# Side-chain replacements in a minibinder against a DUF7033 domain-containing protein

The target is a bacterial DUF7033 domain-containing protein.

Target sequence: MPTTAPAPALPPIAPVTAAVRLAYVWAHFARVYPGAPVGALGSTGSGAAVEVADLAEAFFSQPQPYPVEPNWREWHGQQVPFFFDDSAGPLLTMMSGRAKINADVISAAFYLLSGWQEYFSDARDQHGRFPYAASVQARYGFVALPVVNYYFDVLRVTIEHATGQPLHPHTWGPGPHSPPSSATTSTTCAAPGKPRPKQPCKTASY

Starting binder sequence: MDEEVIKEAAEELGIDPDITDIDDLMRAIYKLLNHLDKKGYDGVKAVWDNNHVNIYVSDDGVIKLPFPSDESLRR

Folding the sequences together gives this model.
């Protein structure tokens, strides 16, 4: 029972702040829309042309795999689950030269793109993989929906409104899409919450 | 009262009342909000609801624009 405490063995883990989530999501968004103006997106109060609600700090400050139930909203005739949405108000408020998105779509996209649920869940199948049955996609029945594409469409239309510039998606053909060999290979390239793909995470063609 | 301002601006801009495409709707909103701003109306905003876009010239004014129908998306 020695009383001399060893130095704390705390590995430096960069906090996943709102700014980190925005930078991560912007990198993916800008690959889809390469003409998108840098600095167009920011949190509420930032003064950016498009301000996005910042509703996820409590969630990402702890190693928890699952957010509260999403709010379902209609977008382009499709019911889309919006995570980190307080359900109290409309999705968009648009003014001359500005727009506000009242759901935290940046954090929702980050959650799905980063593989957050797989990284922090203890659930494993007989092969040691994150099982589909434990996913938010299975729980809420949206495995067939390209949910991040809908979030990016919301970002696109609001940026176009706020700036007056049309945004055009990159028109690559199907690119190599290298899925990760495991969910813990890289948090920036983590699988999109599906059963393990065969190739590492790369820019998907949509 | 505020409805009349929005309707007159829409007519001046030639905005199609039967817009069903979301990109065309967003462009119409862009033109309308900028036009009203240039005419000196402060605080004009368009608010996206699940079923409607509501436009406010003041706290009291609301005009609903048609939302794209599910029928156009089933094809």
């Amino acid at each position: 029972m020695p009383t001399t405490a060893p130095a704390p063995a705390l590995p430096p883990i960069a906090p996943v702040t709102a700014a980190v989530r925005l930078a991560y999501v912007w990198a993916h968004f800008a690959r889809v829309y390469p003409g998108a103006p840098v600095g167009a997106l920011g949190s509420t109060g930032s003064g950016a042309a498009v301000e996005v609600a910042d509703l996820a700090e409590a969630f990402f400050s702890q190693p928890q795999p699952y957010p509260v139930e999403p709010n379902w909203r209609e977008w382009h005739g499709q019911q889309v689950p919006f995570f980190f949405d307080d359900s109290a108000g409309p999705l968009l408020t648009m003014m001359s030269g500005r727009a506000k998105i009242n759901a935290d779509v940046i954090s929702a996209a980050f959650y799905l793109l980063s593989g957050w649920q797989e990284y922090f869940s203890d659930a494993r199948d007989q092969h040691g993989r994150f099982p589909y049955a434990a996913s938010v996609q299975a729980r809420y029945g949206f495995v067939a929906l390209p949910v991040v594409n809908y979030y990016f469409d919301v970002l696109r239309v609001t940026i176009e409104h706020a700036t007056g510039q049309p945004l055009h998606p990159h028109t690559w053909g199907p690119g190599p899409h290298s899925p990760p060999s495991s969910a813990t290979t890289s948090t920036t390239c983590a699988a999109p919450g599906k059963p393990r793909p065969k190739q590492p995470c790369k820019t998907a063609s949509y | 009262m505020d409805e009349e301002v929005i309707k007159e601006a829409a007519e001046e801009l030639g905005i199609d009342p039967d817009i069903t495409d979301i990109d065309d709707l967003m462009r119409a909103i862009y033109k309308l909000l900028n036009h009203l701003d240039k005419k000196g109306y402060d605080g004009v905003k368009a608010v996206w609801d699940n079923n409607h876009v509501n436009i406010y010239v003041s706290d009291d004014g609301v005009i609903k624009l048609p939302f794209p129908s599910d029928e156009s998306l089933r094809r």

Every structure here is computed, and every binding outcome is inferred from those predictions rather than measured.

1. The first variant puts threonine in place of the binder's Ile29, serine in place of Asn34 and glutamate in place of Asp70. In helix 2, Ile29 rests on target Met94 and Asn34 hydrogen-bonds to target Ser96, while Asp70 in helix 3 has no lasting contact. The variant scores about level with the starting design, which remains the incumbent. Thr29 and Ser34 only graze the target, Glu70 stays free, and binder Asn51 gains a hydrogen bond to target Glu74. The diminished contacts may be minor, or the new bond may offset them.

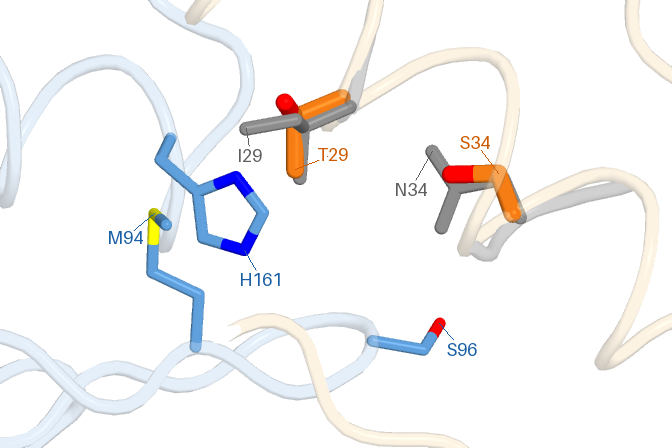
Threonine in place of Ile29 and serine in place of Asn34 near target Met94, Ser96 and His161, with the old binder overlaid on the new pose (old side chains gray, new ones orange, target residues blue). Throughout, dashed lines are the polar contacts of just the one model drawn; a bond that most other predictions lack is treated as absent in the text.

2. Tyrosine goes in place of Trp48 in binder strand 1, where tryptophan lies against target Trp75, Leu92 and Met94 and pairs its backbone with target Leu91 and Leu92. Predicted affinity rises sharply, and this variant becomes the incumbent. Tyr48 gives up Met94 but keeps the other contacts. Nearby, binder Asp49 gains a salt bridge to target Arg73, and binder Asn51 touches and hydrogen-bonds to target Glu74. The smaller ring may let the strand's end and the following loop settle against the target.

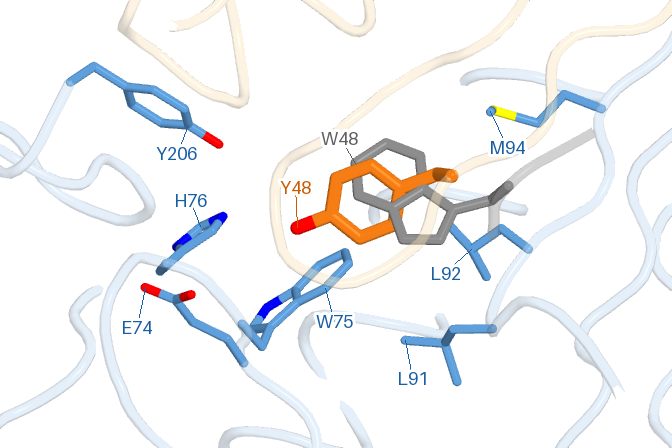
Tyrosine in place of Trp48 near target Glu74, Trp75, Leu91, Leu92 and Met94, with the old binder overlaid on the new pose.

3. This variant has threonine in place of Val47, a binder strand residue that sits against target Pro90. It scores above the incumbent, and the replacement is carried forward. Thr47 touches the same proline, so the contacts do not explain the gain. Threonine keeps valine's strand-favoring branched shape, and its hydroxyl may better suit a partly exposed site.

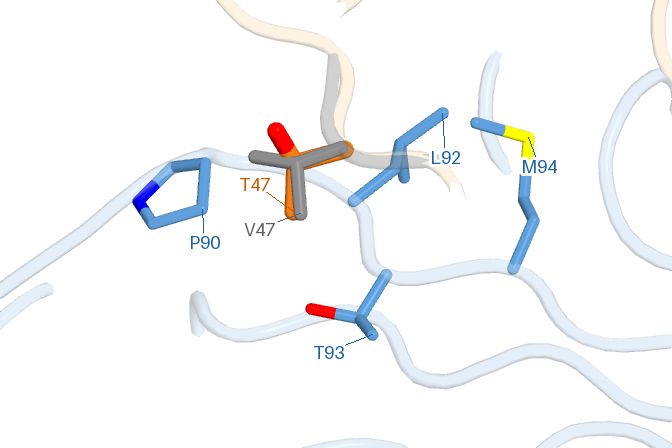
Threonine in place of Val47, with target Pro90, Leu92, Thr93 and Met94.

4. The binder receives aspartate in place of Ile22, isoleucine in place of Ala46 and aspartate in place of Asn50. Ile22 in helix 2 contacts target Trp75 and His76, Ala46 in the strand pairs with the backbone of target Met94, and Asn50 in the loop bonds to the backbone of target Glu74. The variant scores far below the incumbent and has no reliable placement on the target. A charge against the aromatic rings or crowding at the paired strand could be responsible, but the effects cannot be separated.

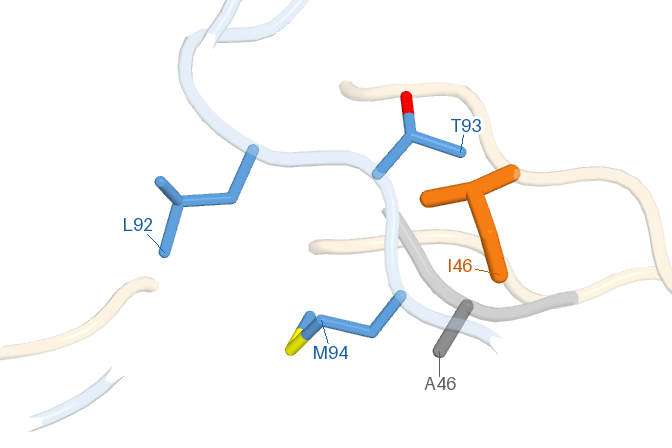
Isoleucine in place of Ala46, overlaid on the earlier design's pose beside target Leu92, Thr93 and Met94.

5. Phenylalanine is tried in place of Thr47, the binder residue resting on target Pro90. The replacement is predicted to destabilize the complex severely, so threonine stays. No well-defined bound arrangement emerges. Since both valine and threonine fit here, the large ring probably needs more room than the paired strands allow.

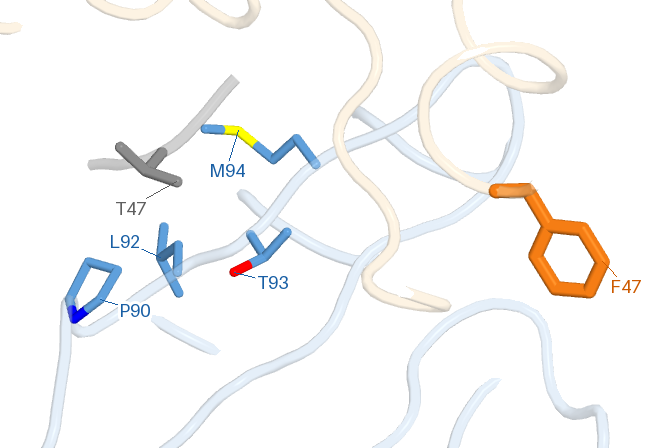
Phenylalanine in place of Thr47, overlaid on the earlier design's pose beside target Pro90, Leu92 and Thr93.

6. Aspartate goes in place of Ala46, where the binder's backbone hydrogen-bonds to that of target Met94. The modelled interaction gets much weaker, and alanine is retained. The binder's position becomes too uncertain to assign contacts. A carboxylate would probably be poorly solvated near target Leu92 and Met94, and aspartate is also a weak strand former.

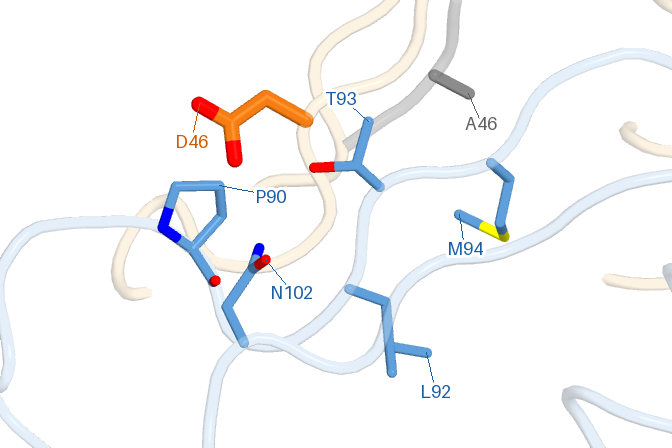
Aspartate in place of Ala46, overlaid on the earlier design's pose beside target Leu92, Thr93 and Met94.

7. In binder helix 2, alanine is put in place of Met26, which reaches target Met94, Val157 and His161. Predicted affinity falls steeply, and the incumbent stands. The variant has no dependable docking position. Alanine is likely too short to fill the space between these target residues, suggesting that the long, flexible methionine serves as a hydrophobic anchor.

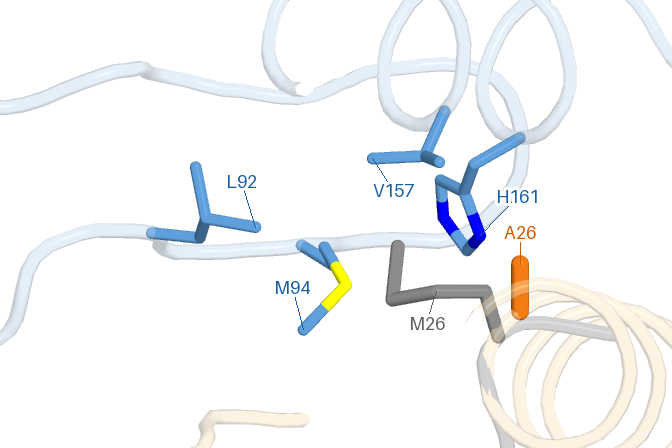
Alanine in place of Met26, overlaid on the earlier design's pose beside target Leu92, Met94, Val157 and His161.

8. The next variant carries leucine in place of Tyr48, whose ring extends from the binder strand to target Trp75 and Leu92. Predicted affinity is essentially unchanged, and tyrosine is kept. Leu48 loses Trp75 but still contacts Leu92 and maintains the backbone bonds to target Leu91 and Leu92. An aromatic ring thus appears dispensable, and the earlier gain may have come mainly from shedding tryptophan's bulk.

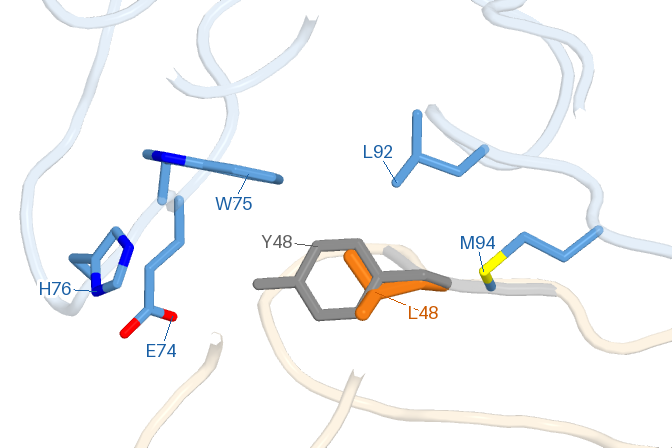
Leucine in place of Tyr48, with target Glu74, Trp75, Leu92 and Met94.

9. Leucine goes in place of Ile22, where binder helix 2 meets target Trp75 and His76. The modelled interaction gets stronger, making this variant the incumbent. Leu22 has the same partners, while binder Asp23 no longer lies close to the like charge of target Glu160. Moving the side-chain branch away from the backbone may improve the fit and favor the helix, with reduced repulsion a possible further benefit.

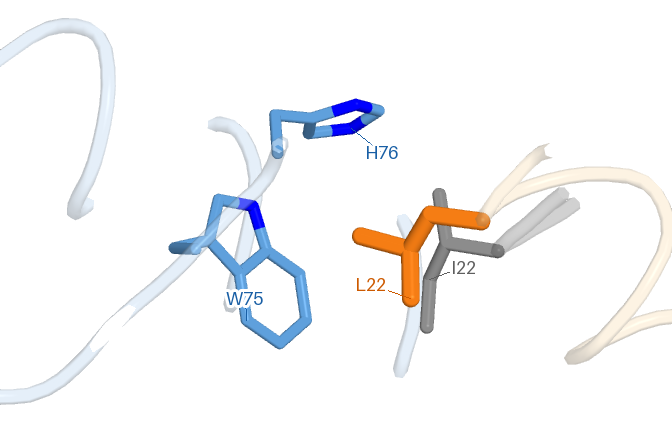
Leucine in place of Ile22, with target Trp75 and His76.

10. Farther along the same binder helix, glutamine is put in place of Tyr30, which lies over target His161 and Gly164. The variant scores on a par with the incumbent and is not adopted. Gln30 still touches His161 and hydrogen-bonds to the target backbone at Glu160 and His161. These polar contacts plausibly compensate for the lost ring packing.

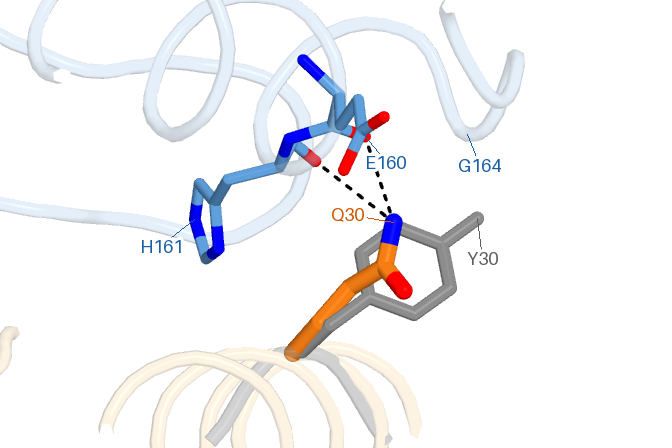
Glutamine in place of Tyr30, with target Glu160, His161 and Gly164.

11. This variant combines glutamate in place of Thr47, isoleucine in place of Tyr48 and lysine in place of Asn50. Of these binder residues, Thr47 touches target Pro90, Tyr48 contacts target Trp75 and Leu92, and Asn50 bonds to the backbone of target Glu74. Predicted affinity falls, and the set is dropped. The binder shifts, with Glu47 against target Pro90 and Thr93, Ile48 against target Leu92 and Met94, and Lys50 without a stable partner. Backbone pairing at position 48 survives, but binder Asp49 loses its salt bridge to target Arg73 and its bond to target Leu91, and binder Asp23 again approaches target Glu160. The disrupted polar contacts probably matter, though no single replacement can be blamed.

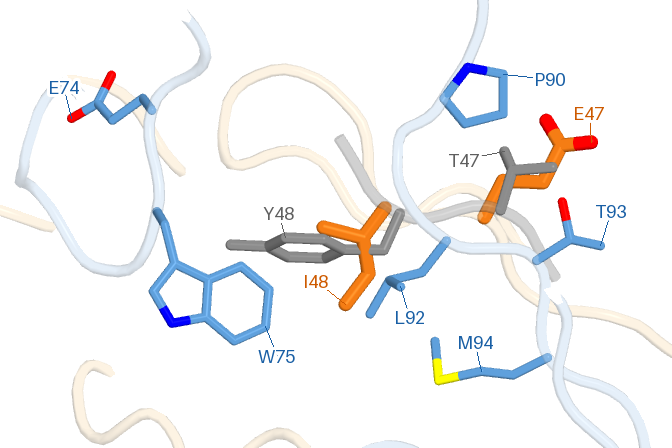
Isoleucine in place of Tyr48 and glutamate in place of Thr47, with target Trp75, Pro90, Leu92, Thr93 and Met94.

12. The binder takes phenylalanine in place of Asp23, methionine in place of Ala46 and leucine in place of Thr47. The original residues respectively form a salt bridge with target Arg156, pair with the backbone of target Met94 and touch target Pro90. Together the replacements are predicted to destabilize the complex greatly, and none is kept. The prediction settles on no clear binding mode. Removing the salt bridge and enlarging the small strand residues are both plausible causes.

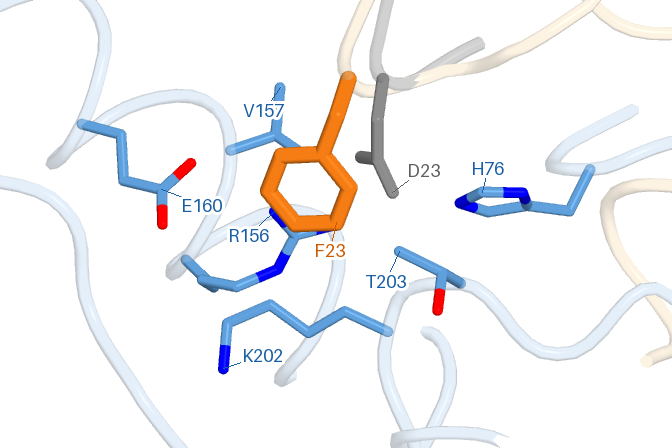
Phenylalanine in place of Asp23, overlaid on the earlier design's pose beside target His76, Arg156, Val157 and Glu160.

13. Tyrosine in place of Leu22 accompanies aspartate in place of Ile29 and glutamate in place of Asp49. Binder Leu22 contacts target Trp75 and His76, Ile29 contacts target Met94, and Asp49 forms the salt bridge to target Arg73 while also engaging target Pro90 and Leu91. The modelled interaction gets far weaker, leaving the incumbent unchanged. New contacts cannot be read with confidence. Extra bulk at position 22, a charge beside the target's methionine or an overlong acidic side chain at position 49 could each contribute.

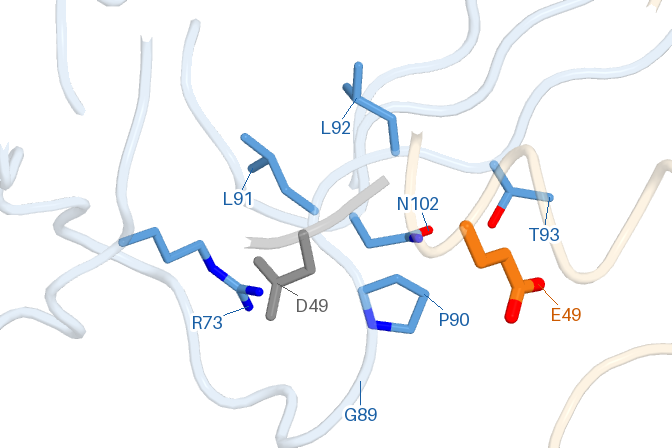
Glutamate in place of Asp49, overlaid on the earlier design's pose beside target Arg73, Pro90 and Leu91.

14. Glutamine goes in place of Asp23, the binder helix residue that forms a salt bridge with target Arg156. The variant scores far below the incumbent, so aspartate remains. Gln23 hydrogen-bonds to target Arg156 and Glu160, and binder Lys45 loses contact with target Met95. Neutral hydrogen bonds apparently cannot substitute for the charge pair, although glutamine's extra length may also disturb the fit.

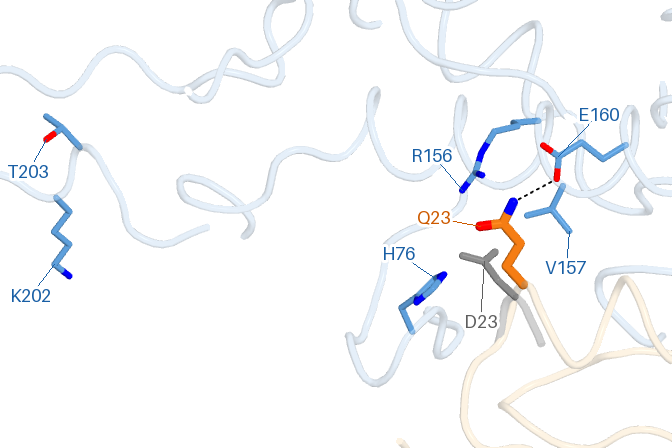
Glutamine in place of Asp23, with target His76, Arg156, Val157 and Glu160.

15. Lysine is tried in place of Tyr30, the binder ring that covers target His161 and Gly164. The modelled interaction is about as strong as before, and tyrosine stays. Lys30 lies along His161 and hydrogen-bonds to its backbone, while binder Asp23 comes near target Glu160 again. As with glutamine, a long polar side chain that still reaches the histidine seems sufficient.

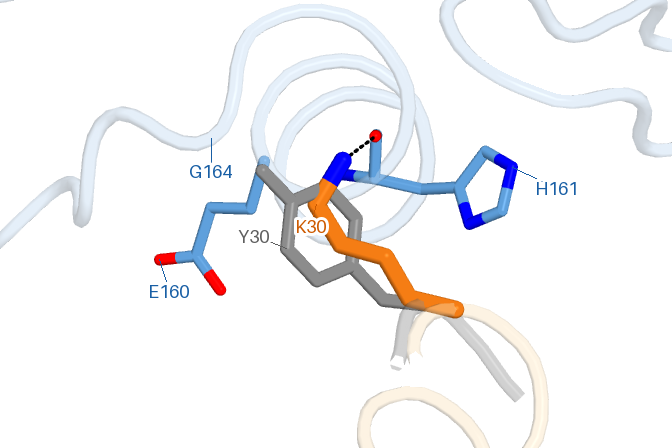
Lysine in place of Tyr30, with target Glu160, His161 and Gly164.

16. This variant has tyrosine in place of Leu22, arginine in place of Asp37 and leucine in place of Val44. In the binder helix, Leu22 meets target Trp75 and His76 and Asp37 meets target Ser96, while the loop residue Val44 only brushes target Met94, Met95 and Ser96. Predicted affinity falls by a wide margin, and the variant is discarded. Its bound position is unresolved. Tyr22 also appears in variant 13, which suggests crowding at the target's aromatic rings, but neither variant isolates it.

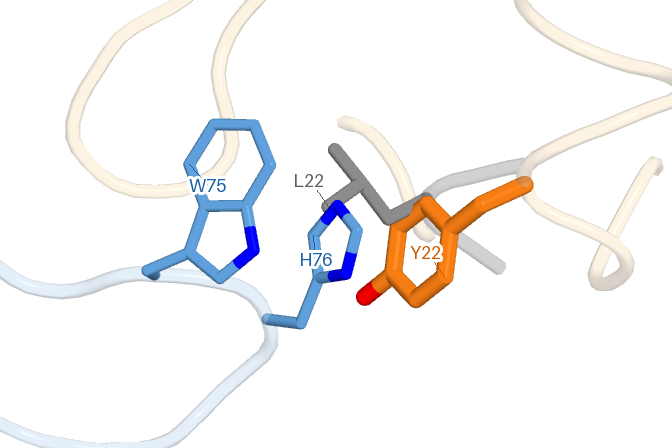
Tyrosine in place of Leu22, with target Trp75 and His76.

17. Valine is put in place of Leu22, the binder's contact with target Trp75 and His76. The variant scores below the incumbent, and leucine is retained. Val22 still reaches both rings, and binder Met26 gains a contact with target Leu92, so the contacts alone do not explain the loss. Like isoleucine, valine branches next to the backbone, and it may suit the helix and fill this site less well than leucine.

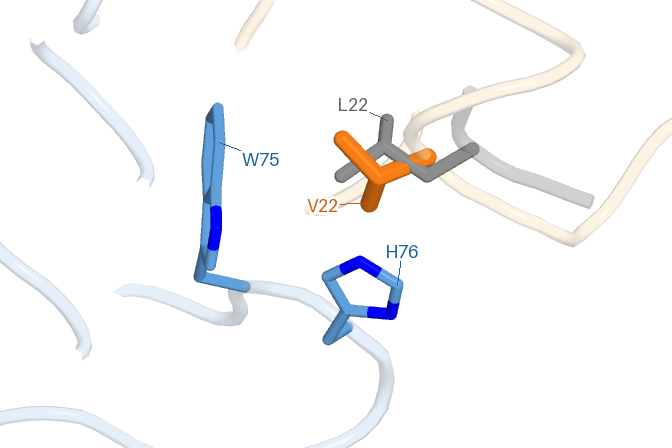
Valine in place of Leu22, with target Trp75 and His76.

18. The binder receives asparagine in place of Asp2, isoleucine in place of Ala10 and glycine in place of Asn51. The first two lie in helix 1 without persistent target contacts, and Asn51 in the loop now only skims target Glu74. The combination is predicted to stabilize the complex and becomes the incumbent. Asn2 and Ile10 remain outside the interface, while the backbone of Gly51 hydrogen-bonds to target Glu74. Glycine's conformational freedom may permit this bond, though effects of the other replacements on the binder's fold cannot be excluded.

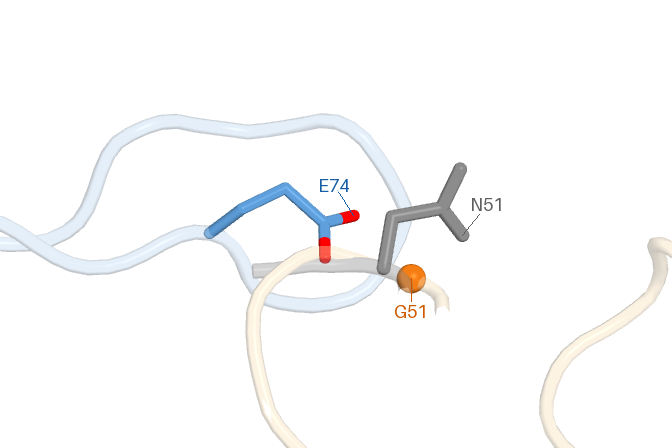
Glycine in place of Asn51, with target Glu74.

Variant 18 is the best design overall, scoring far above the start with a confidently predicted interface. It carries Asn2, Ile10, Leu22, Thr47, Tyr48 and Gly51.

Final binder sequence: MNEEVIKEAIEELGIDPDITDLDDLMRAIYKLLNHLDKKGYDGVKATYDNGHVNIYVSDDGVIKLPFPSDESLRR

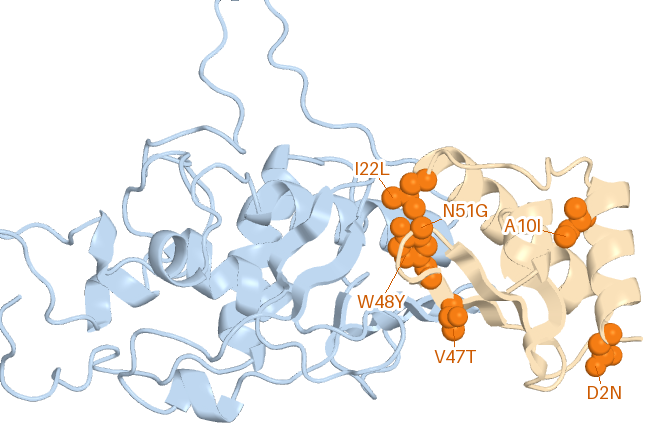
The whole final complex, with the target pale blue, the binder pale orange and side chains that differ from the start as orange spheres.

The predictions favor a binder that meets this target with both a helix and a paired strand. On the helix, they favor leucine at position 22 against target Trp75 and His76, a negative charge at 23 opposite target Arg156, and a long hydrophobic side chain at 26 against target Met94 and Val157. Binder Ile29 and Leu33 add nonpolar contact around target Met94, although neither is tested alone. Position 30 is permissive, accepting tyrosine, glutamine or lysine beside target His161.

On the strand, the predictions favor backbone pairing with target Leu91, Leu92 and Met94, supported by alanine at binder position 46, threonine at 47, and tyrosine or leucine at 48. Beyond these, the favored design pairs Asp49 with target Arg73 and hydrogen-bonds to target Glu74 through Tyr48, Asn50 and the backbone of Gly51. Single replacements argue for avoiding valine at 22, neutral glutamine at 23, truncation to alanine at 26, aspartate at 46, phenylalanine at 47 and tryptophan at 48. Larger side chains at 46 and tyrosine or aspartate at 22 also appear unfavorable, but that evidence comes only from combined replacements.